The target is a bacterial acylphosphatase, an enzyme that hydrolyses acyl phosphates. The site covers a helix, the loop after it and neighbouring strands, where hydrophobic side chains lie among charged ones.

Target sequence: MEIVRKHIRFTGMVQGVGFRYKSSYVARSLGITGWVRNNADDSVEMEAQGTEEQIYRLLKMLNKDSYIRIDKIETDKLPVENAERSFRIIGY

The binder is a nanobody of 115 residues, with this starting sequence: QLQLVESGGGLVQAGGSMRLSCAASRNIDYFSLGWHRQAPGKQRELVAKIQEDTPQYADSVKGRFTISRDNTKNTVYLQMNSLKVEDTAVYYCAALDFRTLESYWGQGTQVTVSS

The two are predicted to dock like this:
């Protein structure tokens, strides 16, 4: 299975609803590396590295939450970071 | 591309029932599907969503509204019972594809509940 790295921006009710903390918890359990942060425009931004299936499962788990509302997703493919071993919540 | 078209809205008396339909232009088996609403002067809110046949509801509609889908017709429904004046809003159908990372919205249908 091929490892990919994606930049993902989420718009909707995504700040103040536990999005970043749930992202970190689920990503670590799936073996996804990368980071997540809140943006000043109320969006949430993420870089996620793993298989396509792992990233899909992360997003499905986030969408199962009753308080998270994802209205729009924007994504770009990025080069893989071979040495990355963690998933972190970071600042902007 | 996925096109979503809502129908079934209109005027209904409080205590009444109404069913909204959202026809999708292609197969919806793998989508997360939902209904949102926006009342005048208020922020848009989630009403119900369904993912892998598991529904979730806003607290304000639990026990009164039911989301369902018919994948053979590429259609998602919102059955609204015991309607209240507070349910008056434009209702929007939404779909999220987490495999392609794309989102889609319908144009909305007006629901007006009169006392």
């Amino acid at each position: 299975m091929e490892i990919v790295r994606k930049h993902i921006r989420f718009t909707g009710m995504v700040q103040g609803v536990g999005f970043r903390y749930k992202s970190s918890y689920v990503a670590r359990s799936l073996g996804i590396t990368g980071w997540v942060r809140n943006n000043a425009d109320d969006s949430v931004e993420m870089e996620a590295q793993g298989t396509e299936e792992q990233i899909y499962r992360l997003l499905k788990m986030l969408n199962k939450d009753s308080y998270i509302r994802i209205d729009k997703i924007e994504t770009d493919k990025l080069p893989v970071e071979n040495a990355e071993r963690s998933f972190r919540i970071i600042g902007y | 591309q996925l096109q979503l078209v809502e129908s079934g809205g209109g005027l209904v008396q409080a205590g009444g029932s109404m069913r909204l339909s959202c026809a999708a232009s292609r197969n919806i088996d793998y989508f997360s599907l939902g209904w949102h609403r926006q009342a005048p002067g208020k922020q848009r809110e989630l009403v119900a969503k369904i993912q892998e046949d598991t529904p979730q509801y806003a607290d304000s509609v639990k026990g009164r509204f039911t989301i369902s889908r018919d994948n053979t017709k590429n259609t998602v429904y919102l059955q609204m019972n015991s309607l209240k004046v507070e349910d008056t809003a434009v209702y929007y159908c939404a779909a999220l594809d987490f495999r392609t990372l794309e989102s889609y919205w319908g144009q909305g249908t007006q629901v007006t509940v009169s006392s």

Numbering runs sequentially along each chain and follows no antibody scheme. All structures and outcomes here are computed, and none comes from an experiment. Each step makes one change to the current lead, the best design up to that point.

Step 1. Is binding lost with Leu101His in the binder's CDR3?

Prediction: Yes, modelled binding declines. Leu101 rests against the target's Ile8, Leu59 and Thr75, whereas the histidine variant cannot be placed reliably. A polar ring probably suits this largely hydrophobic patch less well, and leucine stays.

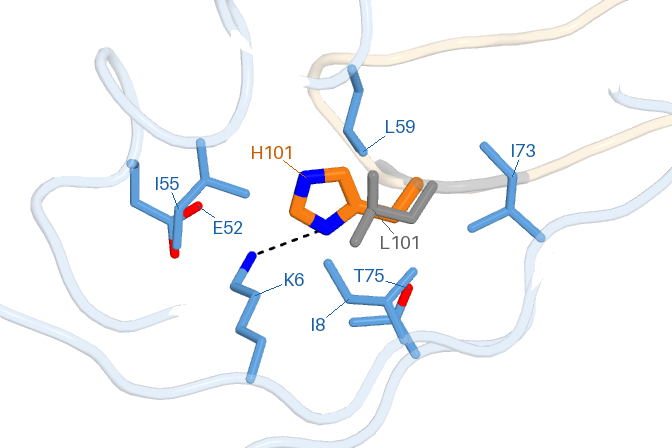
Leu101His near target Ile8, Leu59 and Thr75, with the old side chain gray, the new one orange and target residues blue. In every panel, a dashed line is a polar contact in that particular model; the description keeps to bonds found in a majority of the models.

Step 2. Should we expect Arg99Val, also in CDR3, to leave binding intact or alter it?

Prediction: It alters computed binding for the worse. Arg99 lies against Tyr56 on the target's helix, and with valine the binding geometry is uncertain. A short, branched side chain may fail to reach the ring. Arginine is retained.

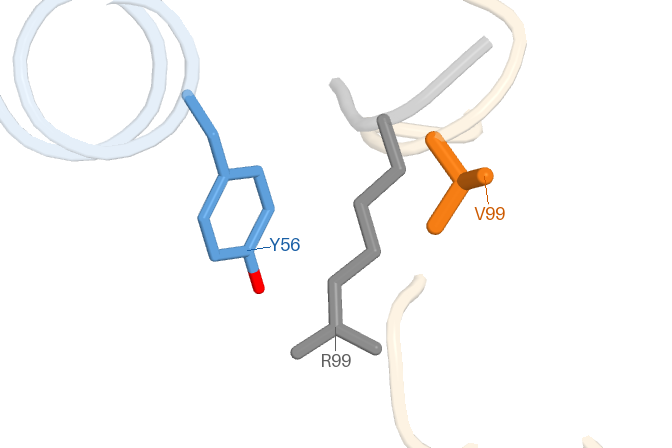
Arg99Val beside target Tyr56.

Step 3. Compared with the current lead, does Glu52Ile in CDR2 improve binding?

Prediction: No, predicted binding falls sharply. Glu52 leans on target Lys60 and forms a salt bridge with it. Isoleucine cannot pair with that charge, which may be why no dependable complex emerges. The change is dropped.

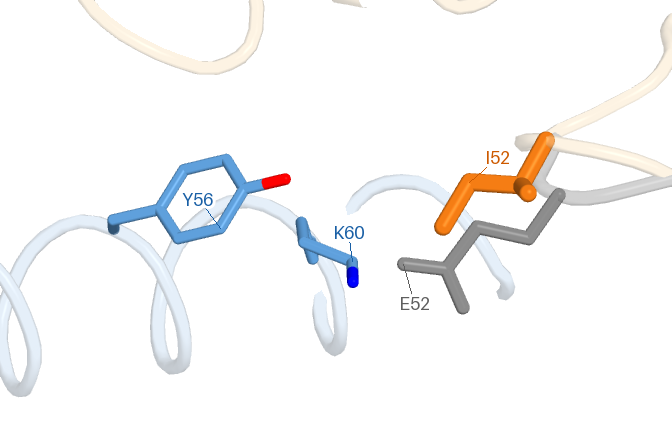
Glu52Ile laid onto the earlier design's pose, with target Tyr56 and Lys60.

Step 4. If we swap in Ser32Leu in CDR1, does the binder hold the target any differently?

Prediction: Yes, its modelled hold weakens. Ser32 hydrogen-bonds to target Asn63, while the leucine variant has no clear placement. Leucine removes the hydroxyl and adds bulk, and either could be responsible. Serine stays.

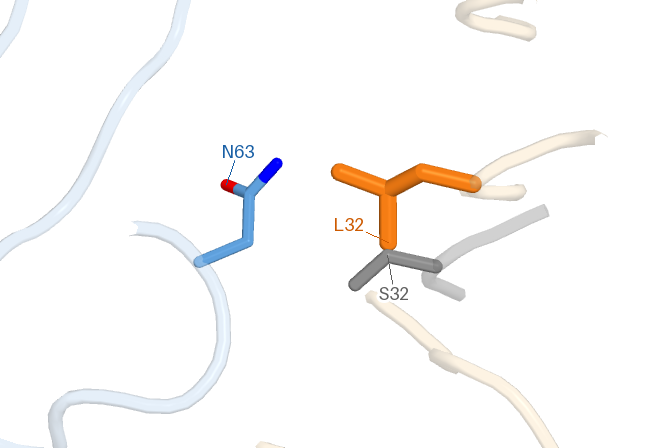
Ser32Leu beside target Asn63.

Step 5. Is Tyr30Asp in CDR1 expected to enhance or reduce affinity?

Prediction: It is expected to enhance it. Tyr30 has no consistent partner on the target, and Asp30 only grazes target Tyr56, so the contacts do not explain the gain. This variant becomes the current lead.

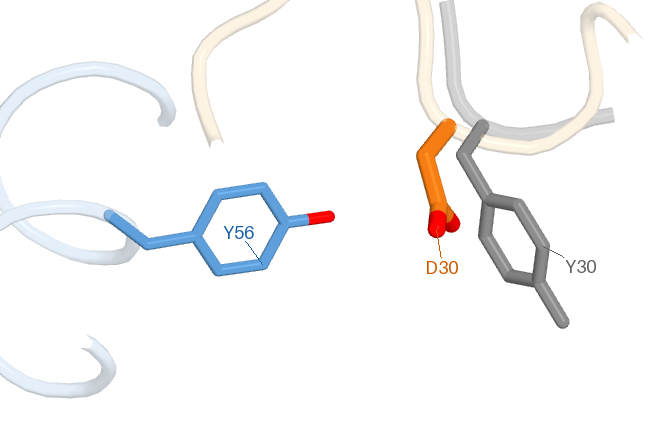
Tyr30Asp near target Tyr56.

Step 6. Does Glu102Val in CDR3 cost any binding?

Prediction: Yes, computed binding declines. Glu102 brushes target Ile73, and valine makes no lasting contact. Elsewhere, binder Lys49 gains a hydrogen bond to target Asn63, but framework residues His36 and Trp105 stop packing against target Arg69 and Asp71, respectively. Glutamate may therefore help indirectly, by influencing how the binder sits, and it is kept.

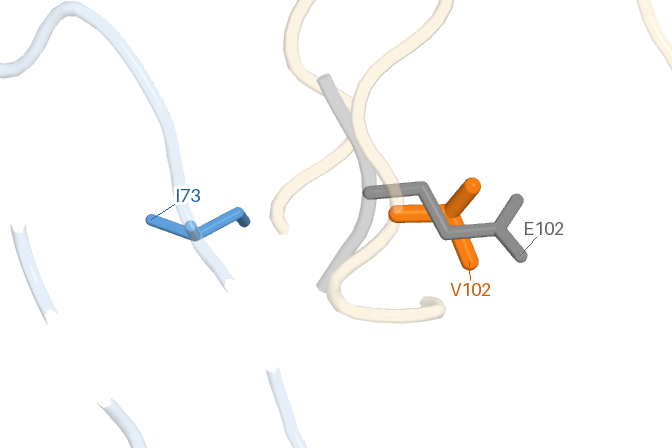
Glu102Val near target Ile73.

Step 7. Will Ser103Ala in CDR3 leave binding as it is, or shift it?

Prediction: It shifts predicted binding much for the worse. Ser103 sits against Lys72 on a target strand, and with alanine the complex is no longer modelled with confidence. Only a hydroxyl is removed, which suggests that a polar group matters here. The current lead stands.

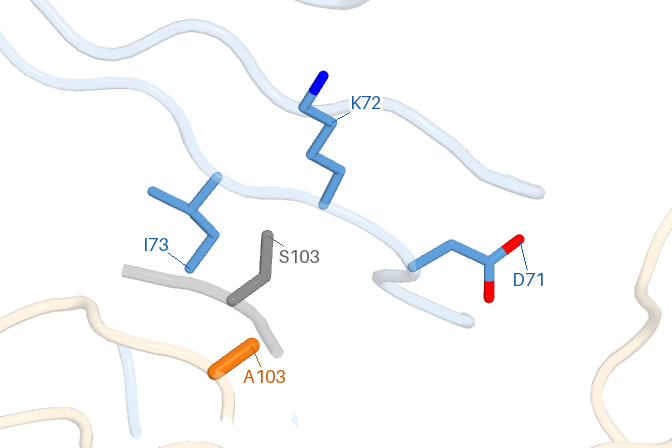
Ser103Ala with target Asp71, Lys72 and Ile73.

Step 8. Does the Ser103Gln version bind better than the current lead?

Prediction: No, modelled binding is far weaker. Serine's contact with target Lys72 gives way to an uncertain placement of the binder. Polarity alone seems insufficient, and glutamine may be too long to fit beside the strand. Serine is kept.

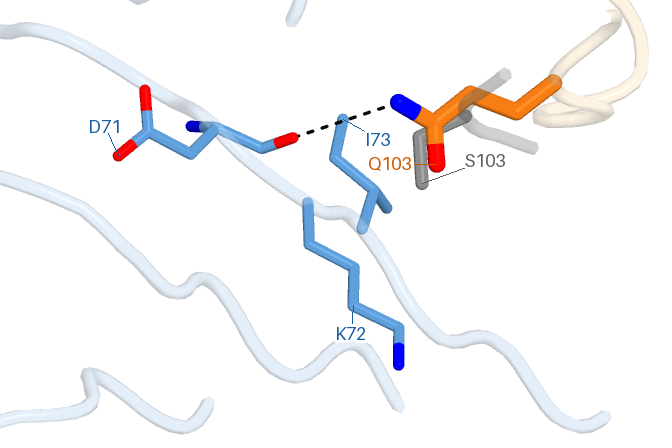
Ser103Gln with target Asp71, Lys72 and Ile73.

Step 9. With Glu52Asp in CDR2, is the binder's grip any different?

Prediction: Yes, it is predicted to hold on better. In the current lead, Glu52 forms salt bridges with target Lys60 and Lys64, while Asp52 pairs with Lys60 alone. Taken with the isoleucine result, this suggests that negative charge matters and that the shorter, less flexible acid presents it more favorably. Asp52 joins Asp30 in the current lead.

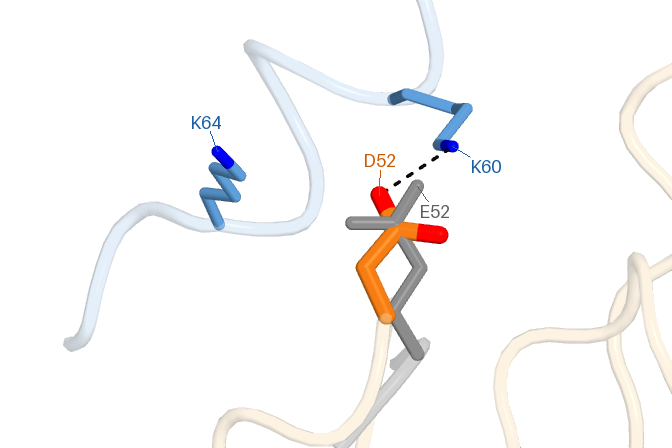
Glu52Asp with target Lys60 and Lys64.

Step 10. Should Gln56Tyr in CDR2 raise or lower affinity?

Prediction: It is expected to lower it. Gln56 hydrogen-bonds to the backbone of target Lys64, at the end of the helix. Tyrosine instead lies against Ser66 in the target's loop and bonds to that backbone. The new contacts apparently do not repay the loss of the old one, so glutamine stays.

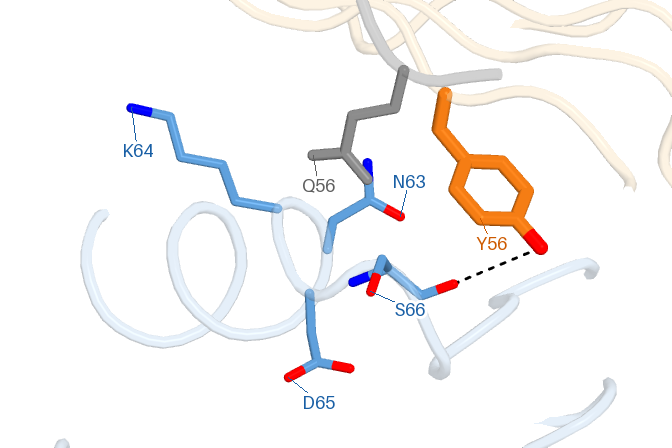
Gln56Tyr with target Asn63, Lys64, Asp65 and Ser66.

Step 11. Is binding lost with Arg99Asn in CDR3?

Prediction: Yes, computed binding drops steeply. In the current lead, Arg99 both covers target Tyr56 and forms a salt bridge with target Glu53. The asparagine variant finds no convincing fit. Like valine, it is short and uncharged, so reach and positive charge may both count. Arginine remains.

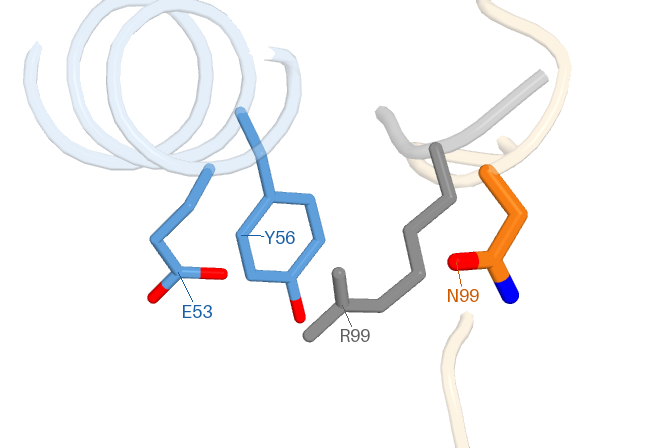
Arg99Asn with target Glu53 and Tyr56.

Step 12. Should Ser32Leu, now alongside Asp30 and Asp52, leave binding intact or alter it?

Prediction: It makes modelled binding far worse. Ser32 still hydrogen-bonds to target Asn63, and leucine again leaves the complex ill defined. The apparent preference for a small polar residue persists in this background, and the change is set aside.

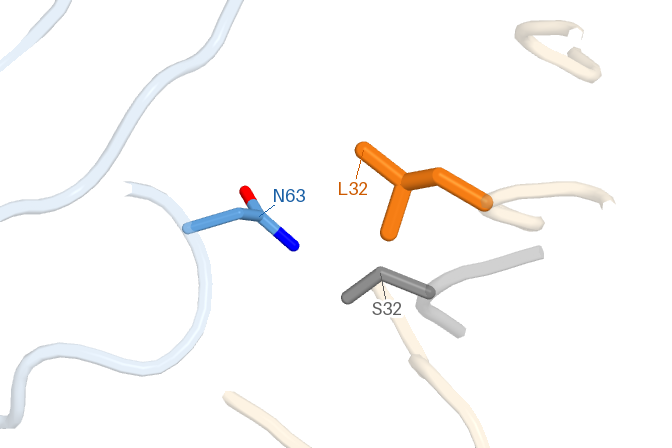
Ser32Leu next to target Asn63.

Step 13. Set against the current lead, does Thr100Ala in CDR3 improve binding?

Prediction: Yes, predicted binding improves greatly. Threonine and alanine both merely skim target Thr75, but binder Ser103 gains a hydrogen bond to the backbone of target Ile73. The smaller residue may let CDR3 settle better along the strand. Ala100 is carried into the current lead.

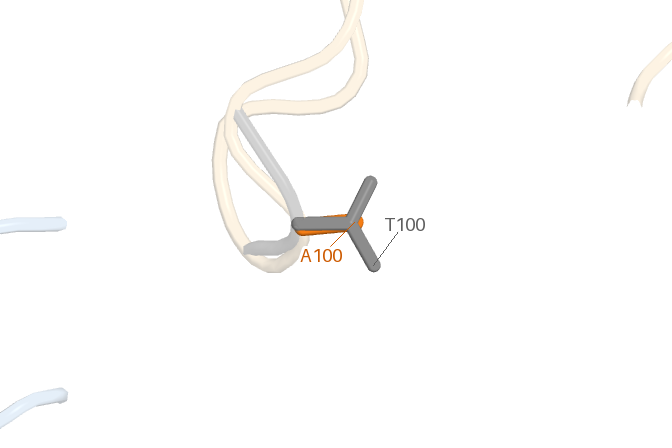
Thr100Ala, with no target residue close enough to be drawn.

Step 14. If we swap in Phe98Met in CDR3, does the binder hold on any differently?

Prediction: Yes, its computed hold loosens. Phe98 spans the target's helix, at Tyr56, Leu59, Lys60 and Asn63, and its strand, at Ile70 and Ile73. Methionine keeps the helix contacts but loses both isoleucines, probably because a slim chain cannot fill the space as the ring does. Phenylalanine stays.

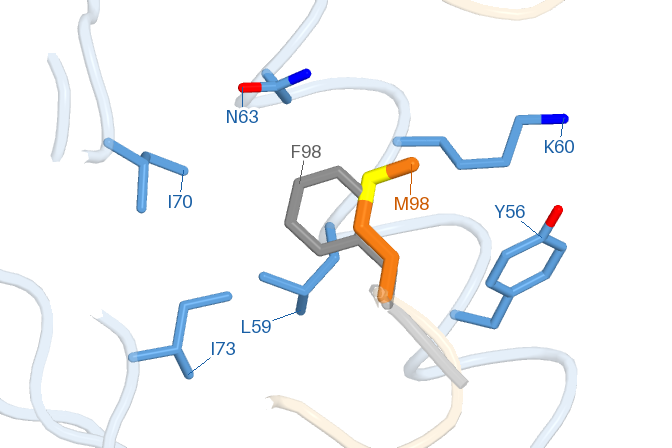
Phe98Met among target Tyr56, Leu59, Lys60, Asn63, Ile70 and Ile73.

Step 15. Is Asp30Ser in CDR1 expected to enhance or reduce affinity?

Prediction: It is expected to do neither. Both residues make only glancing contact with target Tyr56. The earlier gain here may thus owe more to removing tyrosine than to adding charge. The current lead keeps Asp30.

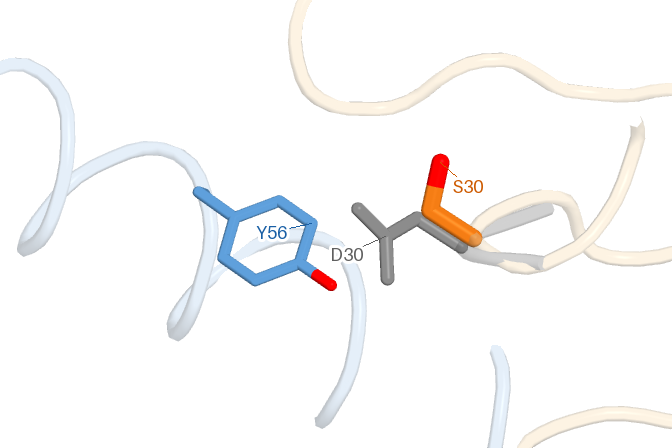
Asp30Ser near target Tyr56.

Step 16. Is binding lost with Ser103Asp in CDR3?

Prediction: No, modelled binding is about the same. Aspartate preserves the contact with target Lys72 and the hydrogen bond to the Ile73 backbone, and also touches target Asp71. A short polar side chain seems to suit this position, though alanine and glutamine are tested only in an earlier background. Ser103 stays.

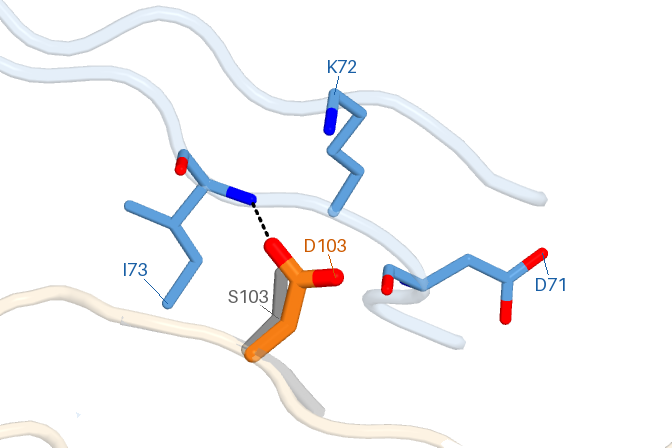
Ser103Asp with target Asp71, Lys72 and Ile73.

The best design overall carries Tyr30Asp, Glu52Asp and Thr100Ala. It is predicted to bind far better than the start, and its interface is modelled with confidence.

Final sequence: QLQLVESGGGLVQAGGSMRLSCAASRNIDDFSLGWHRQAPGKQRELVAKIQDDTPQYADSVKGRFTISRDNTKNTVYLQMNSLKVEDTAVYYCAALDFRALESYWGQGTQVTVSS

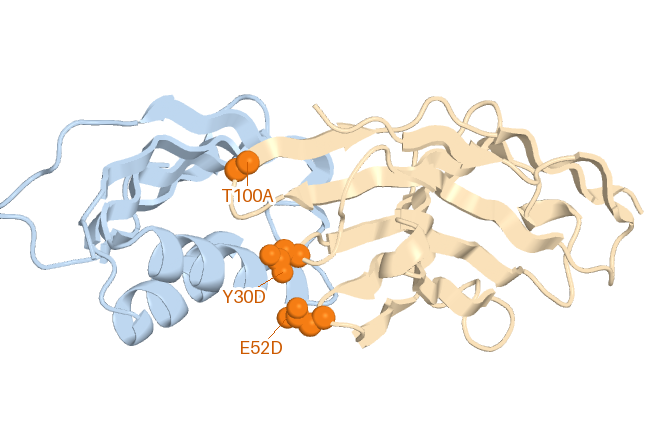
The final complex, with the target pale blue, the binder pale orange and the side chains that differ from the start as orange spheres.

Against this target, the predictions favor a hydrophobic centre supplied by CDR3: an aromatic Phe98 between helix and strand, Leu96 against target Ile70 and Ile73, and Leu101 on the patch around target Ile8 and Leu59. They favor complementary charges along the helix, with a short acid at binder position 52 for target Lys60, and arginine at 99 for target Glu53 and Tyr56.

Hydrogen bonds surround that centre. The predictions favor serine at binder position 32 for target Asn63, glutamine at 56 for the target's Lys64 backbone, and serine or aspartate at 103 for its Ile73 backbone. The binder's Lys49, Gln51 and Trp105 also bond to the target's backbone, although no step varies them.

At binder positions with little direct contact, the predictions favor aspartate or serine at 30, alanine at 100 and glutamate over valine at 102. They argue against trading polar partners for hydrophobic ones, shortening Arg99 to a neutral residue, giving up the ring at 98, placing histidine at 101, or using alanine or glutamine at 103.